The target was a DUF3127 domain-containing protein from Prevotellaceae.

Target sequence: MIHIEGPIIKILPEKSGISQSGREWRERDVVIEHVTSLQYPKNIVVTFRGAQVDVVNQLGNGDAVGCDISIDTREWQGRWFNAVTGYNLMKLK

Starting minibinder sequence: GKYEISDQPPFYDENRDVYLVGIKDKKTGEPLGTAAIVTVDKNGNPIKVRIASESEVRDVLFSSNMKKLESLPENVRKAAEEFLN

A model of the two together, with the target as the first chain:
Amino acid sequence: MIHIEGPIIKILPEKSGISQSGREWRERDVVIEHVTSLQYPKNIVVTFRGAQVDVVNQLGNGDAVGCDISIDTREWQGRWFNAVTGYNLMKLK
Amino acid sequence: GKYEISDQPPFYDENRDVYLVGIKDKKTGEPLGTAAIVTVDKNGNPIKVRIASESEVRDVLFSSNMKKLESLPENVRKAAEEFLN
């Protein structure tokens, strides 16, 4: 996994539901400025799932955070899709 | 219809009770990167069919409870075919 740090730019609305098997699922996307630069800042959208959503829900825009990310890529019908999943989310002091 | 079901393996997302169904152009036979979504009820019966948005495709592909299937259930296949034809 890759470690990233930076301020939260935006917290997107929580998505949730109950699966066919009755298991509750939760996820929430967070935009993090993982490269802080006056000229070339870089943002990344990170998806947090399950218990990590509770950690997201304690945070706000502008909070400095750290987390680990896993990048996954899947092809479907000749198109390539990326997803970024976050782990070990914590507020930095 | 302009589309028909493609040979691509379908996916089922248990979180959202949806099947992701690949579709292709009837005239050319070429996949267009376009999908249909079939929503099912608790008994597996189709209740809604629509053309998927890109975000809906991404949500299914990376769902924590997604399953790649060898083929669609017959009732789901028929619902998608009716929608496309």

Nothing was tested experimentally; all structures and effects on binding were computed predictions.

In round 1, scoring of the binder edits asparagine 15 to isoleucine and leucine 20 to valine placed predicted binding below that of the starting design, which remained the current lead. Ile15, in a loop, kept its contact and backbone hydrogen bond with target Trp25, and Val20, on a strand, still met target Trp76. Elsewhere, hydrogen bonds to target Gln20 were rearranged and one to target Gln77 was lost, suggesting that the β-branched side chains shifted the fit.

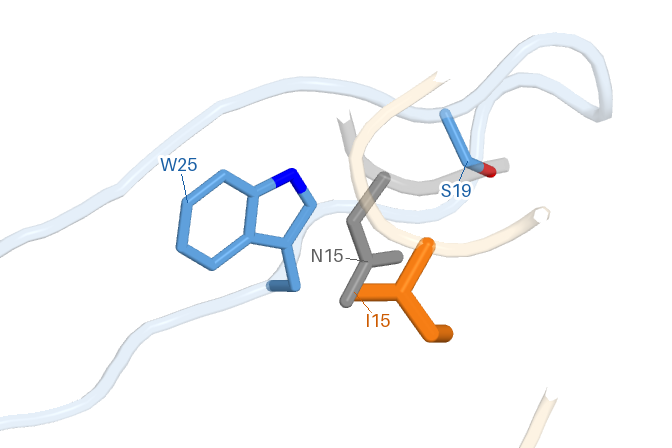
Asparagine 15 to isoleucine, with the old side chain gray, the new one orange, and target Ser19 and Trp25 blue. The close-ups each come from a single predicted structure, whose polar contacts are dashed; only those that persist from model to model count as bonds in the text.

Judged against the current lead, tyrosine 12 to serine and asparagine 15 to tyrosine conferred diminished predicted binding in round 2. Tyr15 reached target Ser19 and Arg23 as well as Trp25, while Ser12 gave up a marginal contact with target Gln20. The wider reach brought no net benefit, perhaps because removing the ring at position 12 left its strand less well supported.

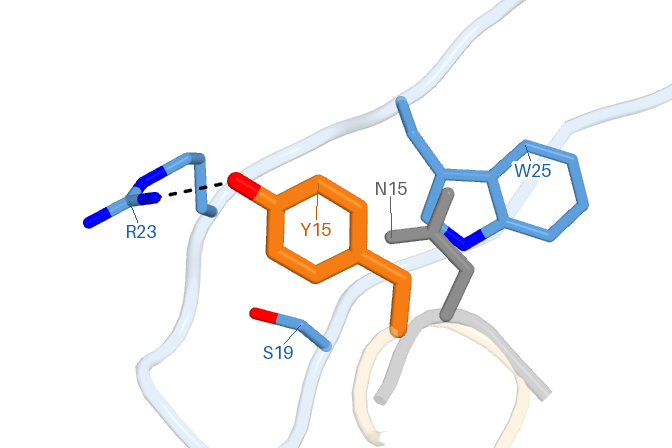
Asparagine 15 to tyrosine, with target Ser19, Arg23 and Trp25.

For the round 3 variant, valine 21 to alanine and leucine 61 to tyrosine, modelled binding probably deteriorated. Leu61, on the binder's helix, had rested against target Trp76 and Phe81. Tyrosine left Phe81, instead meeting target Arg74 and hydrogen bonding to the backbone of target Glu75, possibly a poor exchange for nonpolar contact. Position 21 only grazed target Trp76 in either form, and several contacts with target Gln77 disappeared.

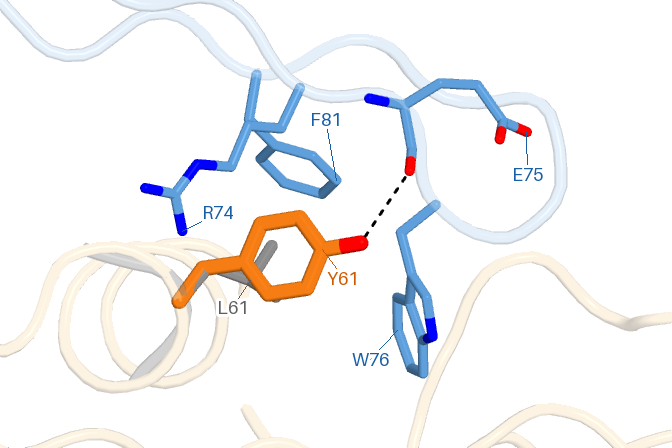
Leucine 61 to tyrosine, with target Arg74, Glu75, Trp76 and Phe81.

In round 4, scoring of serine 6 to asparagine, leucine 20 to tryptophan and asparagine 65 to leucine placed predicted binding far below that of the current lead. Ser6 had hydrogen bonded to target Gln77, Leu20 had lain against target Trp76, and Asn65 had only brushed target Ser19. The variant could not be positioned reliably. Crowding by the bulky Trp20 was a plausible cause, but that edit was not tested alone.

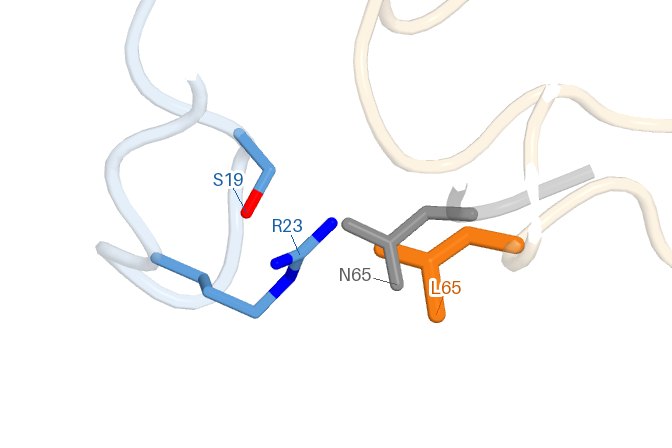
Asparagine 65 to leucine, with target Ser19 and Arg23.

Compared with the current lead, isoleucine 23 to leucine, aspartate 59 to glutamine and phenylalanine 62 to isoleucine conferred weaker predicted binding in round 5. Leu23 preserved a backbone hydrogen bond to target Gln77, but Gln59 reduced a salt bridge with target Lys15 to a neutral hydrogen bond. The Phe62 ring had covered target Asp72, Arg74, Phe81, Asn82 and Ala83, of which isoleucine reached only Ala83. Either loss on the helix could have contributed.

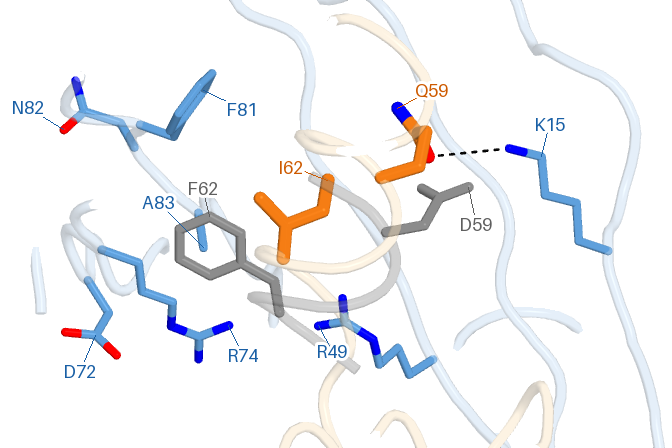
Phenylalanine 62 to isoleucine and aspartate 59 to glutamine, with target residues including Lys15, Phe81 and Ala83.

With serine 6 to alanine, glutamate 54 to tyrosine and leucine 61 to methionine in round 6, computed binding probably persisted about unchanged. Ala6 lost the hydrogen bond to target Gln77, and Tyr54 traded a salt bridge with target Arg79 for packing against that residue and target Phe81. Flexible, nonpolar Met61 retained target Trp76 and Phe81 and added Arg74. The extra packing may have offset the polar losses, and the edits were not retained.

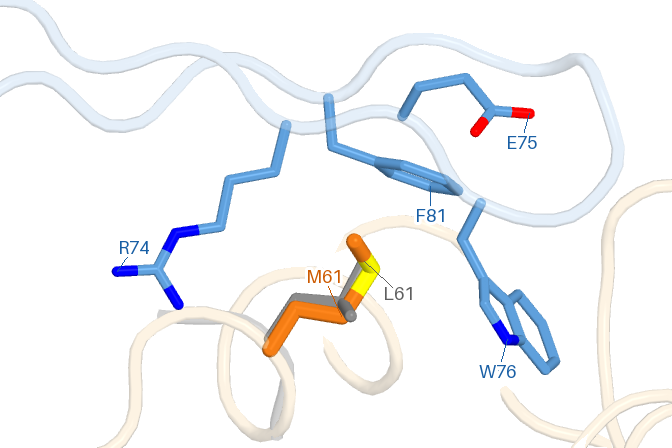
Leucine 61 to methionine, with target Arg74, Glu75, Trp76 and Phe81.

Scoring of aspartate 41 to serine and phenylalanine 62 to serine in round 7 placed the variant about level with the current lead in predicted binding, and it was set aside. Position 41 stayed at the fringe of target Gln20. Ser62 kept the backbone hydrogen bond to target Arg49 but lost all of the ring's packing. The contacts did not readily explain this tolerance, although binder Gln8 gained interactions with target Trp76 and Gln77.

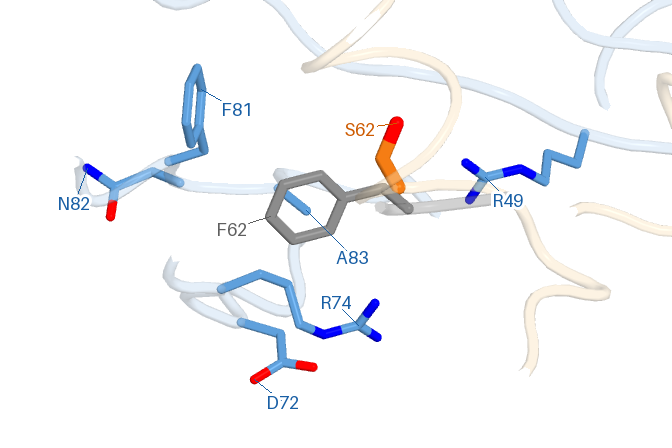
Phenylalanine 62 to serine, with target Arg49, Asp72, Arg74, Phe81, Asn82 and Ala83.

Judged against the current lead, glycine 33 to tryptophan and phenylalanine 62 to isoleucine conferred essentially no change in predicted binding in round 8. Where glycine had made little contact, Trp33 extended from its loop onto target Trp76 and Arg79 and made a backbone hydrogen bond to the former. This may have compensated for Ile62, whose side chain covered only target Phe81 and Ala83. The starting design remained the current lead.

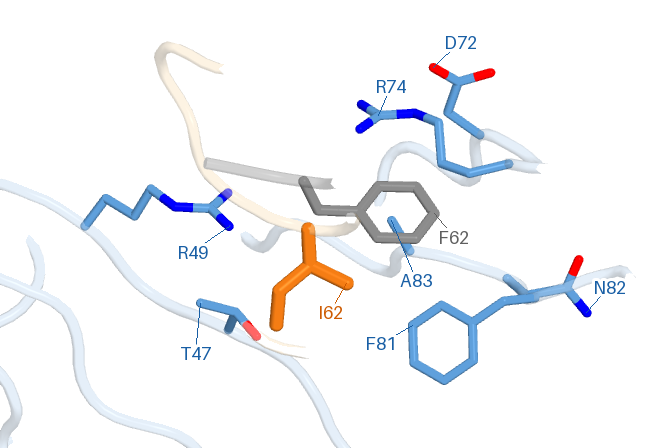
Phenylalanine 62 to isoleucine, with target residues including Arg49, Phe81 and Ala83.

For the round 9 variant, valine 57 to tryptophan and phenylalanine 62 to lysine, modelled binding probably improved. On the helix, Trp57 kept valine's contacts with target Trp76 and Phe81 and extended to Arg79. Lys62 gave up most of the ring's contacts but still lay against target Phe81, formed a salt bridge with target Asp29 and hydrogen bonded to target Thr47. Its long stem and charged tip appeared to suit this mixed surface, though the two contributions could not be separated. Both edits were carried forward.

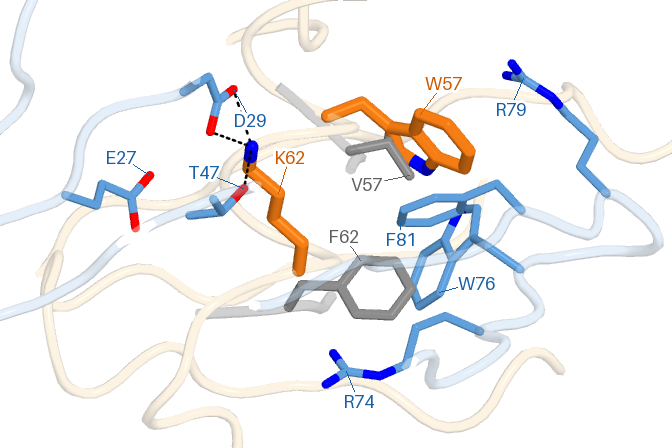
Phenylalanine 62 to lysine and valine 57 to tryptophan, with target residues including Asp29, Thr47, Trp76, Arg79 and Phe81.

In round 10, scoring of glutamine 8 to lysine, leucine 20 to valine and aspartate 59 to glycine put predicted binding far below that of the current lead. No dependable bound arrangement emerged. Gln8 had engaged target Trp76 and Gln77, Leu20 had met the same tryptophan, and Asp59 had paired with target Lys15. Glycine could not form that salt bridge and may also have loosened the helix.

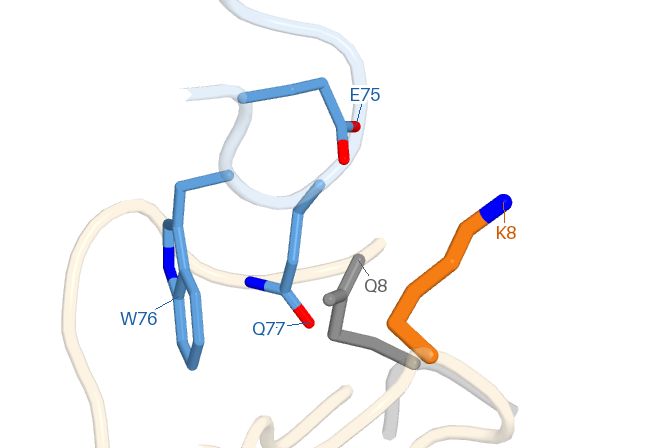
Glutamine 8 to lysine, with target Glu75, Trp76 and Gln77.

Relative to the current lead, glycine 33 to alanine, arginine 58 to histidine and lysine 62 to phenylalanine conferred improved predicted binding in round 11. The backbone hydrogen bond from position 33 moved from target Arg79 to Trp76. His58 only skimmed target Asn82 and Ala83, but it replaced a positive charge close to target Arg79, plausibly relieving repulsion. Phe62 exchanged lysine's polar bonds for broad coverage of target Asp72 to Arg74 and Phe81 to Ala83. All three edits entered the current lead together.

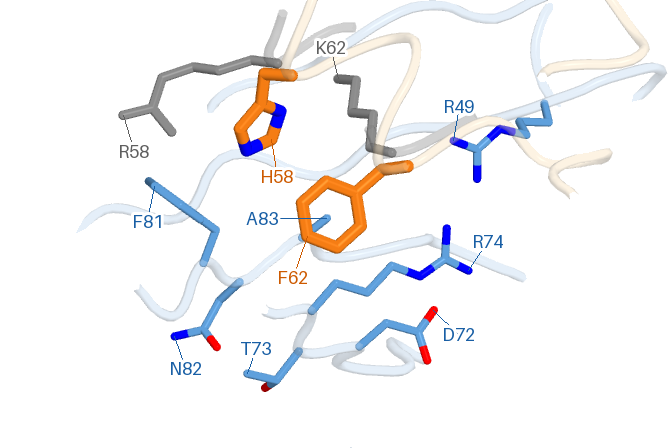
Lysine 62 to phenylalanine and arginine 58 to histidine, with target residues including Asp72, Arg74, Phe81, Asn82 and Ala83.

With phenylalanine 11 to proline and arginine 16 to glutamate in round 12, computed binding probably deteriorated sharply. Phe11 had contacted target Trp76, while Arg16 had lain against target Trp25 and formed a salt bridge with target Glu27. The variant's placement was too uncertain to assign contacts. Proline may have disrupted its strand, and glutamate would be expected to repel target Glu27.

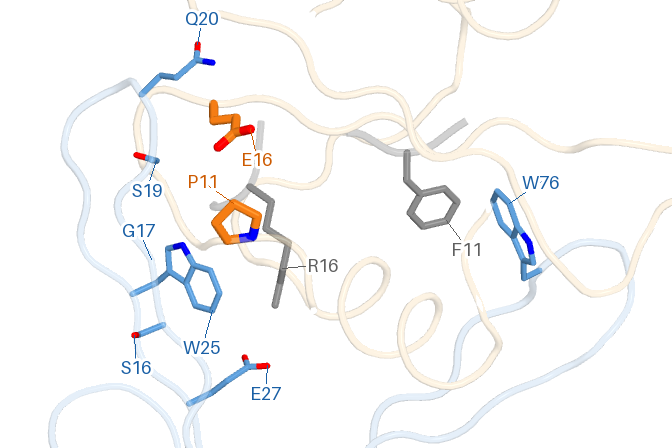
Phenylalanine 11 to proline and arginine 16 to glutamate, overlaid on the earlier design's pose, with target residues including Trp25, Glu27 and Trp76.

Scoring of arginine 16 to histidine, aspartate 41 to glutamine and histidine 58 to glutamine in round 13 placed predicted binding far below that of the current lead. His16 still touched target Trp25 but lacked the salt bridge to target Glu27. Gln41 remained peripheral, Gln58 gained contact with target Phe81, and binder Ala33 lost its hydrogen bond to target Trp76. Together with round 12, this suggested that the charge of Arg16 mattered, although neither round isolated it.

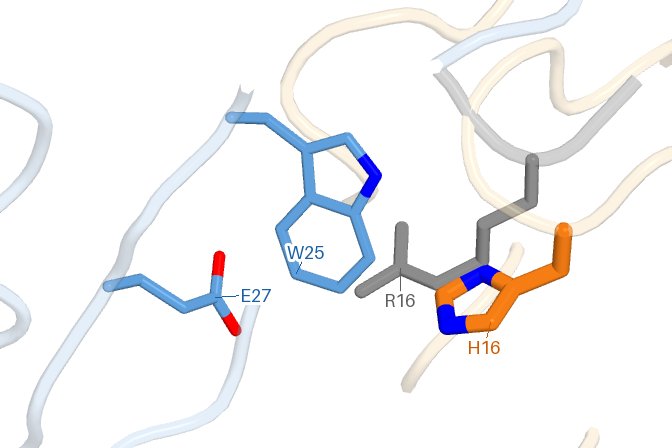
Arginine 16 to histidine, with target Trp25 and Glu27.

Judged against the current lead, leucine 32 to phenylalanine and tryptophan 57 to valine conferred stronger predicted binding in round 14. Phe32 kept its loop's backbone hydrogen bond to target Gln77, and Val57 still reached target Trp76 and Phe81. Binder Glu54 regained its salt bridge with target Arg79, the backbone bond from binder Ala33 moved to that arginine, and binder His58 settled against target Phe81. The smaller valine may have let its neighbours approach, though Phe32 could also have contributed. Both edits were carried forward.

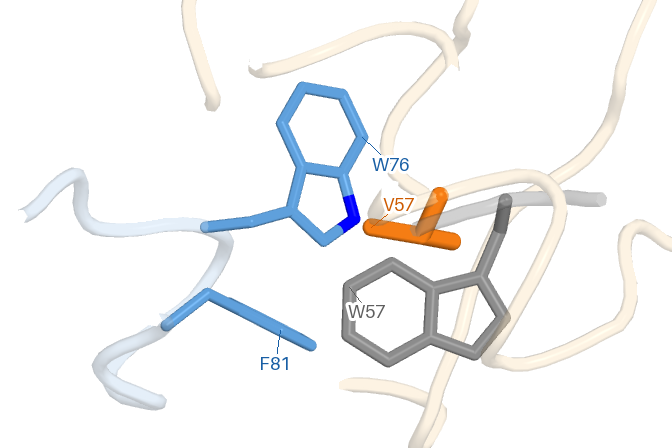
Tryptophan 57 to valine, with target Trp76 and Phe81.

For the round 15 variant, glutamate 14 to leucine and asparagine 15 to isoleucine, modelled binding probably deteriorated. Glu14 had hydrogen bonded to target Ser21, whereas leucine, lacking a polar side chain, merely grazed target Ser19. Ile15 preserved the contacts with target Trp25, as in round 1. The lost hydrogen bond, or a loop shape better suited to asparagine, may have accounted for the decline.

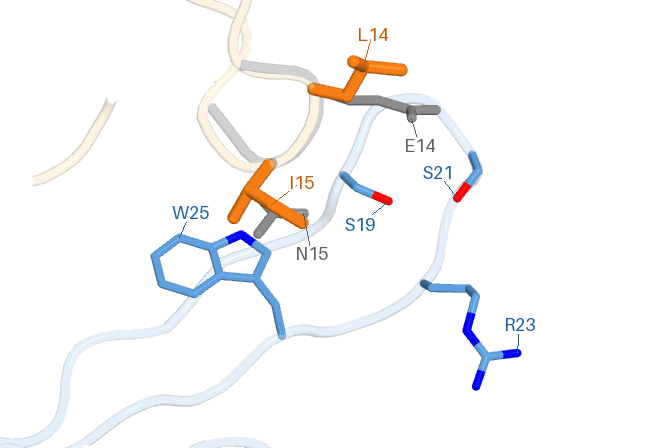
Asparagine 15 to isoleucine and glutamate 14 to leucine, with target Ser19, Ser21, Arg23 and Trp25.

In round 16, scoring of asparagine 15 to tyrosine and alanine 35 to tyrosine put predicted binding far below that of the current lead. Tyr15 added contact with target Ser19. Ala35 had presented just a methyl group to target Trp76; Tyr35 hydrogen bonded to that residue's backbone and spread onto target Gln77. Binder Gln8 and Ile23 both lost hydrogen bonds to target Gln77, suggesting that the larger loop residue displaced established interactions.

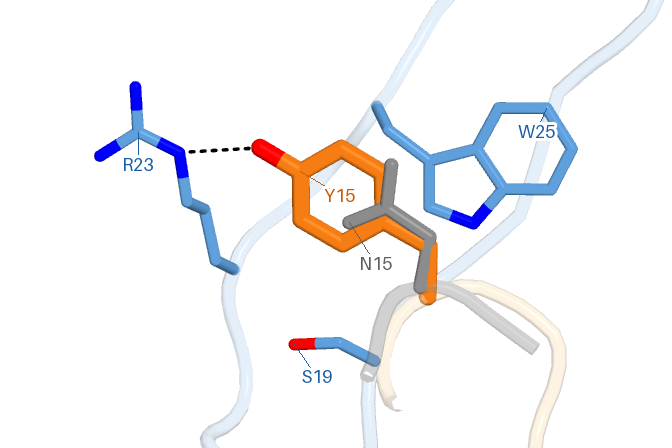
Asparagine 15 to tyrosine, with target Ser19, Arg23 and Trp25.

Compared with the current lead, leucine 20 to isoleucine and alanine 35 to arginine conferred greatly diminished predicted binding in round 17. Both original side chains had made nonpolar contact with target Trp76, and the variant yielded no trustworthy model of the complex. A long, charged arginine may have overfilled the space at position 35, consistent with round 16, although altered branching at position 20 could also have mattered.

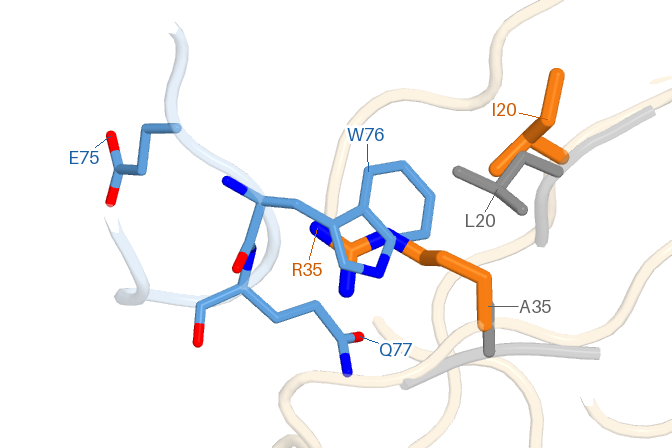
Alanine 35 to arginine and leucine 20 to isoleucine, overlaid on the earlier design's pose, with target Glu75, Trp76 and Gln77.

With asparagine 15 to glutamate, aspartate 41 to histidine and aspartate 59 to glutamate in round 18, computed binding probably deteriorated severely. Glu15 retained the contacts with target Trp25, His41 hardly reached target Gln20, and Glu59 preserved the salt bridge to target Lys15. Binder Ala33 lost its backbone hydrogen bond to target Arg79, but the contacts did not explain so large a decline.

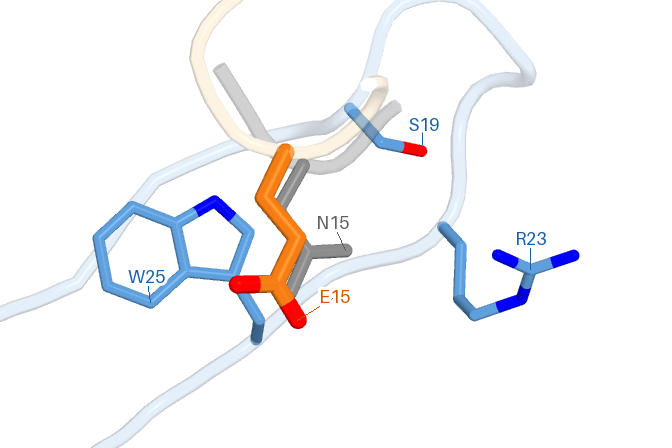
Asparagine 15 to glutamate, with target Ser19, Arg23 and Trp25.

Scoring of glutamate 14 to glutamine and aspartate 17 to asparagine in round 19 placed predicted binding about level with that of the current lead. Gln14 exchanged the hydrogen bond to target Ser21 for one between its backbone and that of target Gln20. Asn17 stayed against target Gln20 but no longer hydrogen bonded to it. Neither negative charge appeared essential beside this polar target loop, and the edits were not retained.

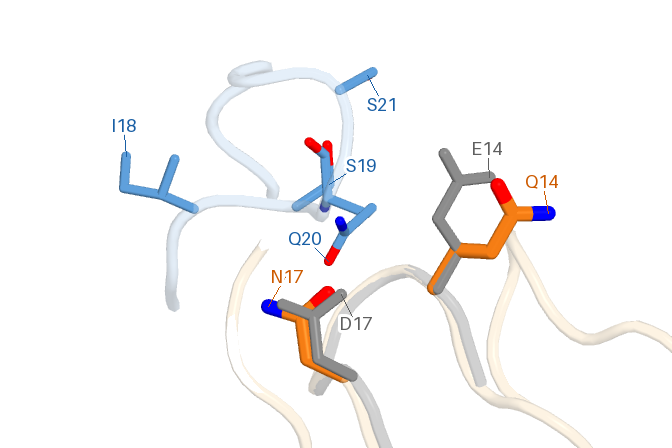
Glutamate 14 to glutamine and aspartate 17 to asparagine, with target Ile18, Ser19, Gln20 and Ser21.

The best design overall was the round 14 variant, which had a confidently modelled interface and was predicted to bind far better than the start. Its net edits were leucine 32 to phenylalanine, glycine 33 to alanine and arginine 58 to histidine.

Final sequence: GKYEISDQPPFYDENRDVYLVGIKDKKTGEPFATAAIVTVDKNGNPIKVRIASESEVHDVLFSSNMKKLESLPENVRKAAEEFLN

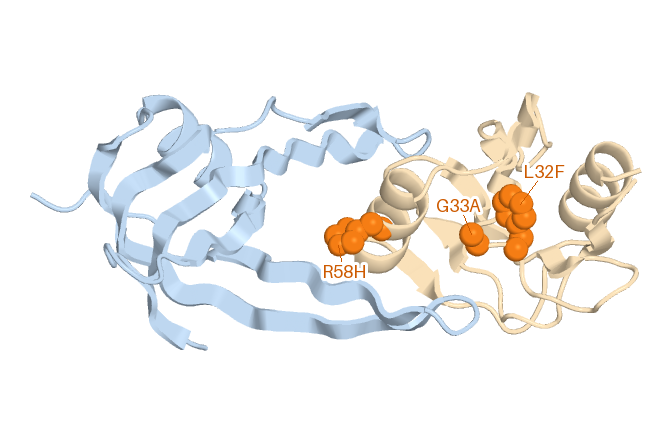
The final complex, with the target pale blue, the binder pale orange and side chains that differ from the start as orange spheres.

The predictions favored a binder that surrounded target Trp76 and Phe81 with well-fitted nonpolar side chains: Phe11, Leu20, a small Ala35, Val57 and Leu61, where methionine also appeared acceptable. Binder Phe62 gave the broadest coverage of the adjoining target strands, although some combinations tolerated its replacement. The preferred electrostatics paired binder Arg16 with target Glu27, binder Asp59 with target Lys15 and, less strictly, binder Glu54 with target Arg79, with histidine in place of arginine at binder position 58. Binder Phe32 and Ala33 supplied backbone hydrogen bonds to target Gln77 and Arg79, and polar residues at binder positions 14 and 17 suited the loop around target Gln20.

Because edits always came in groups, these preferences were inferences. On the same basis, the predictions favored keeping binder Asn15 and Leu20 and avoiding bulk at position 35, proline at position 11, tyrosine at position 61 and loss of charge at positions 16 and 59.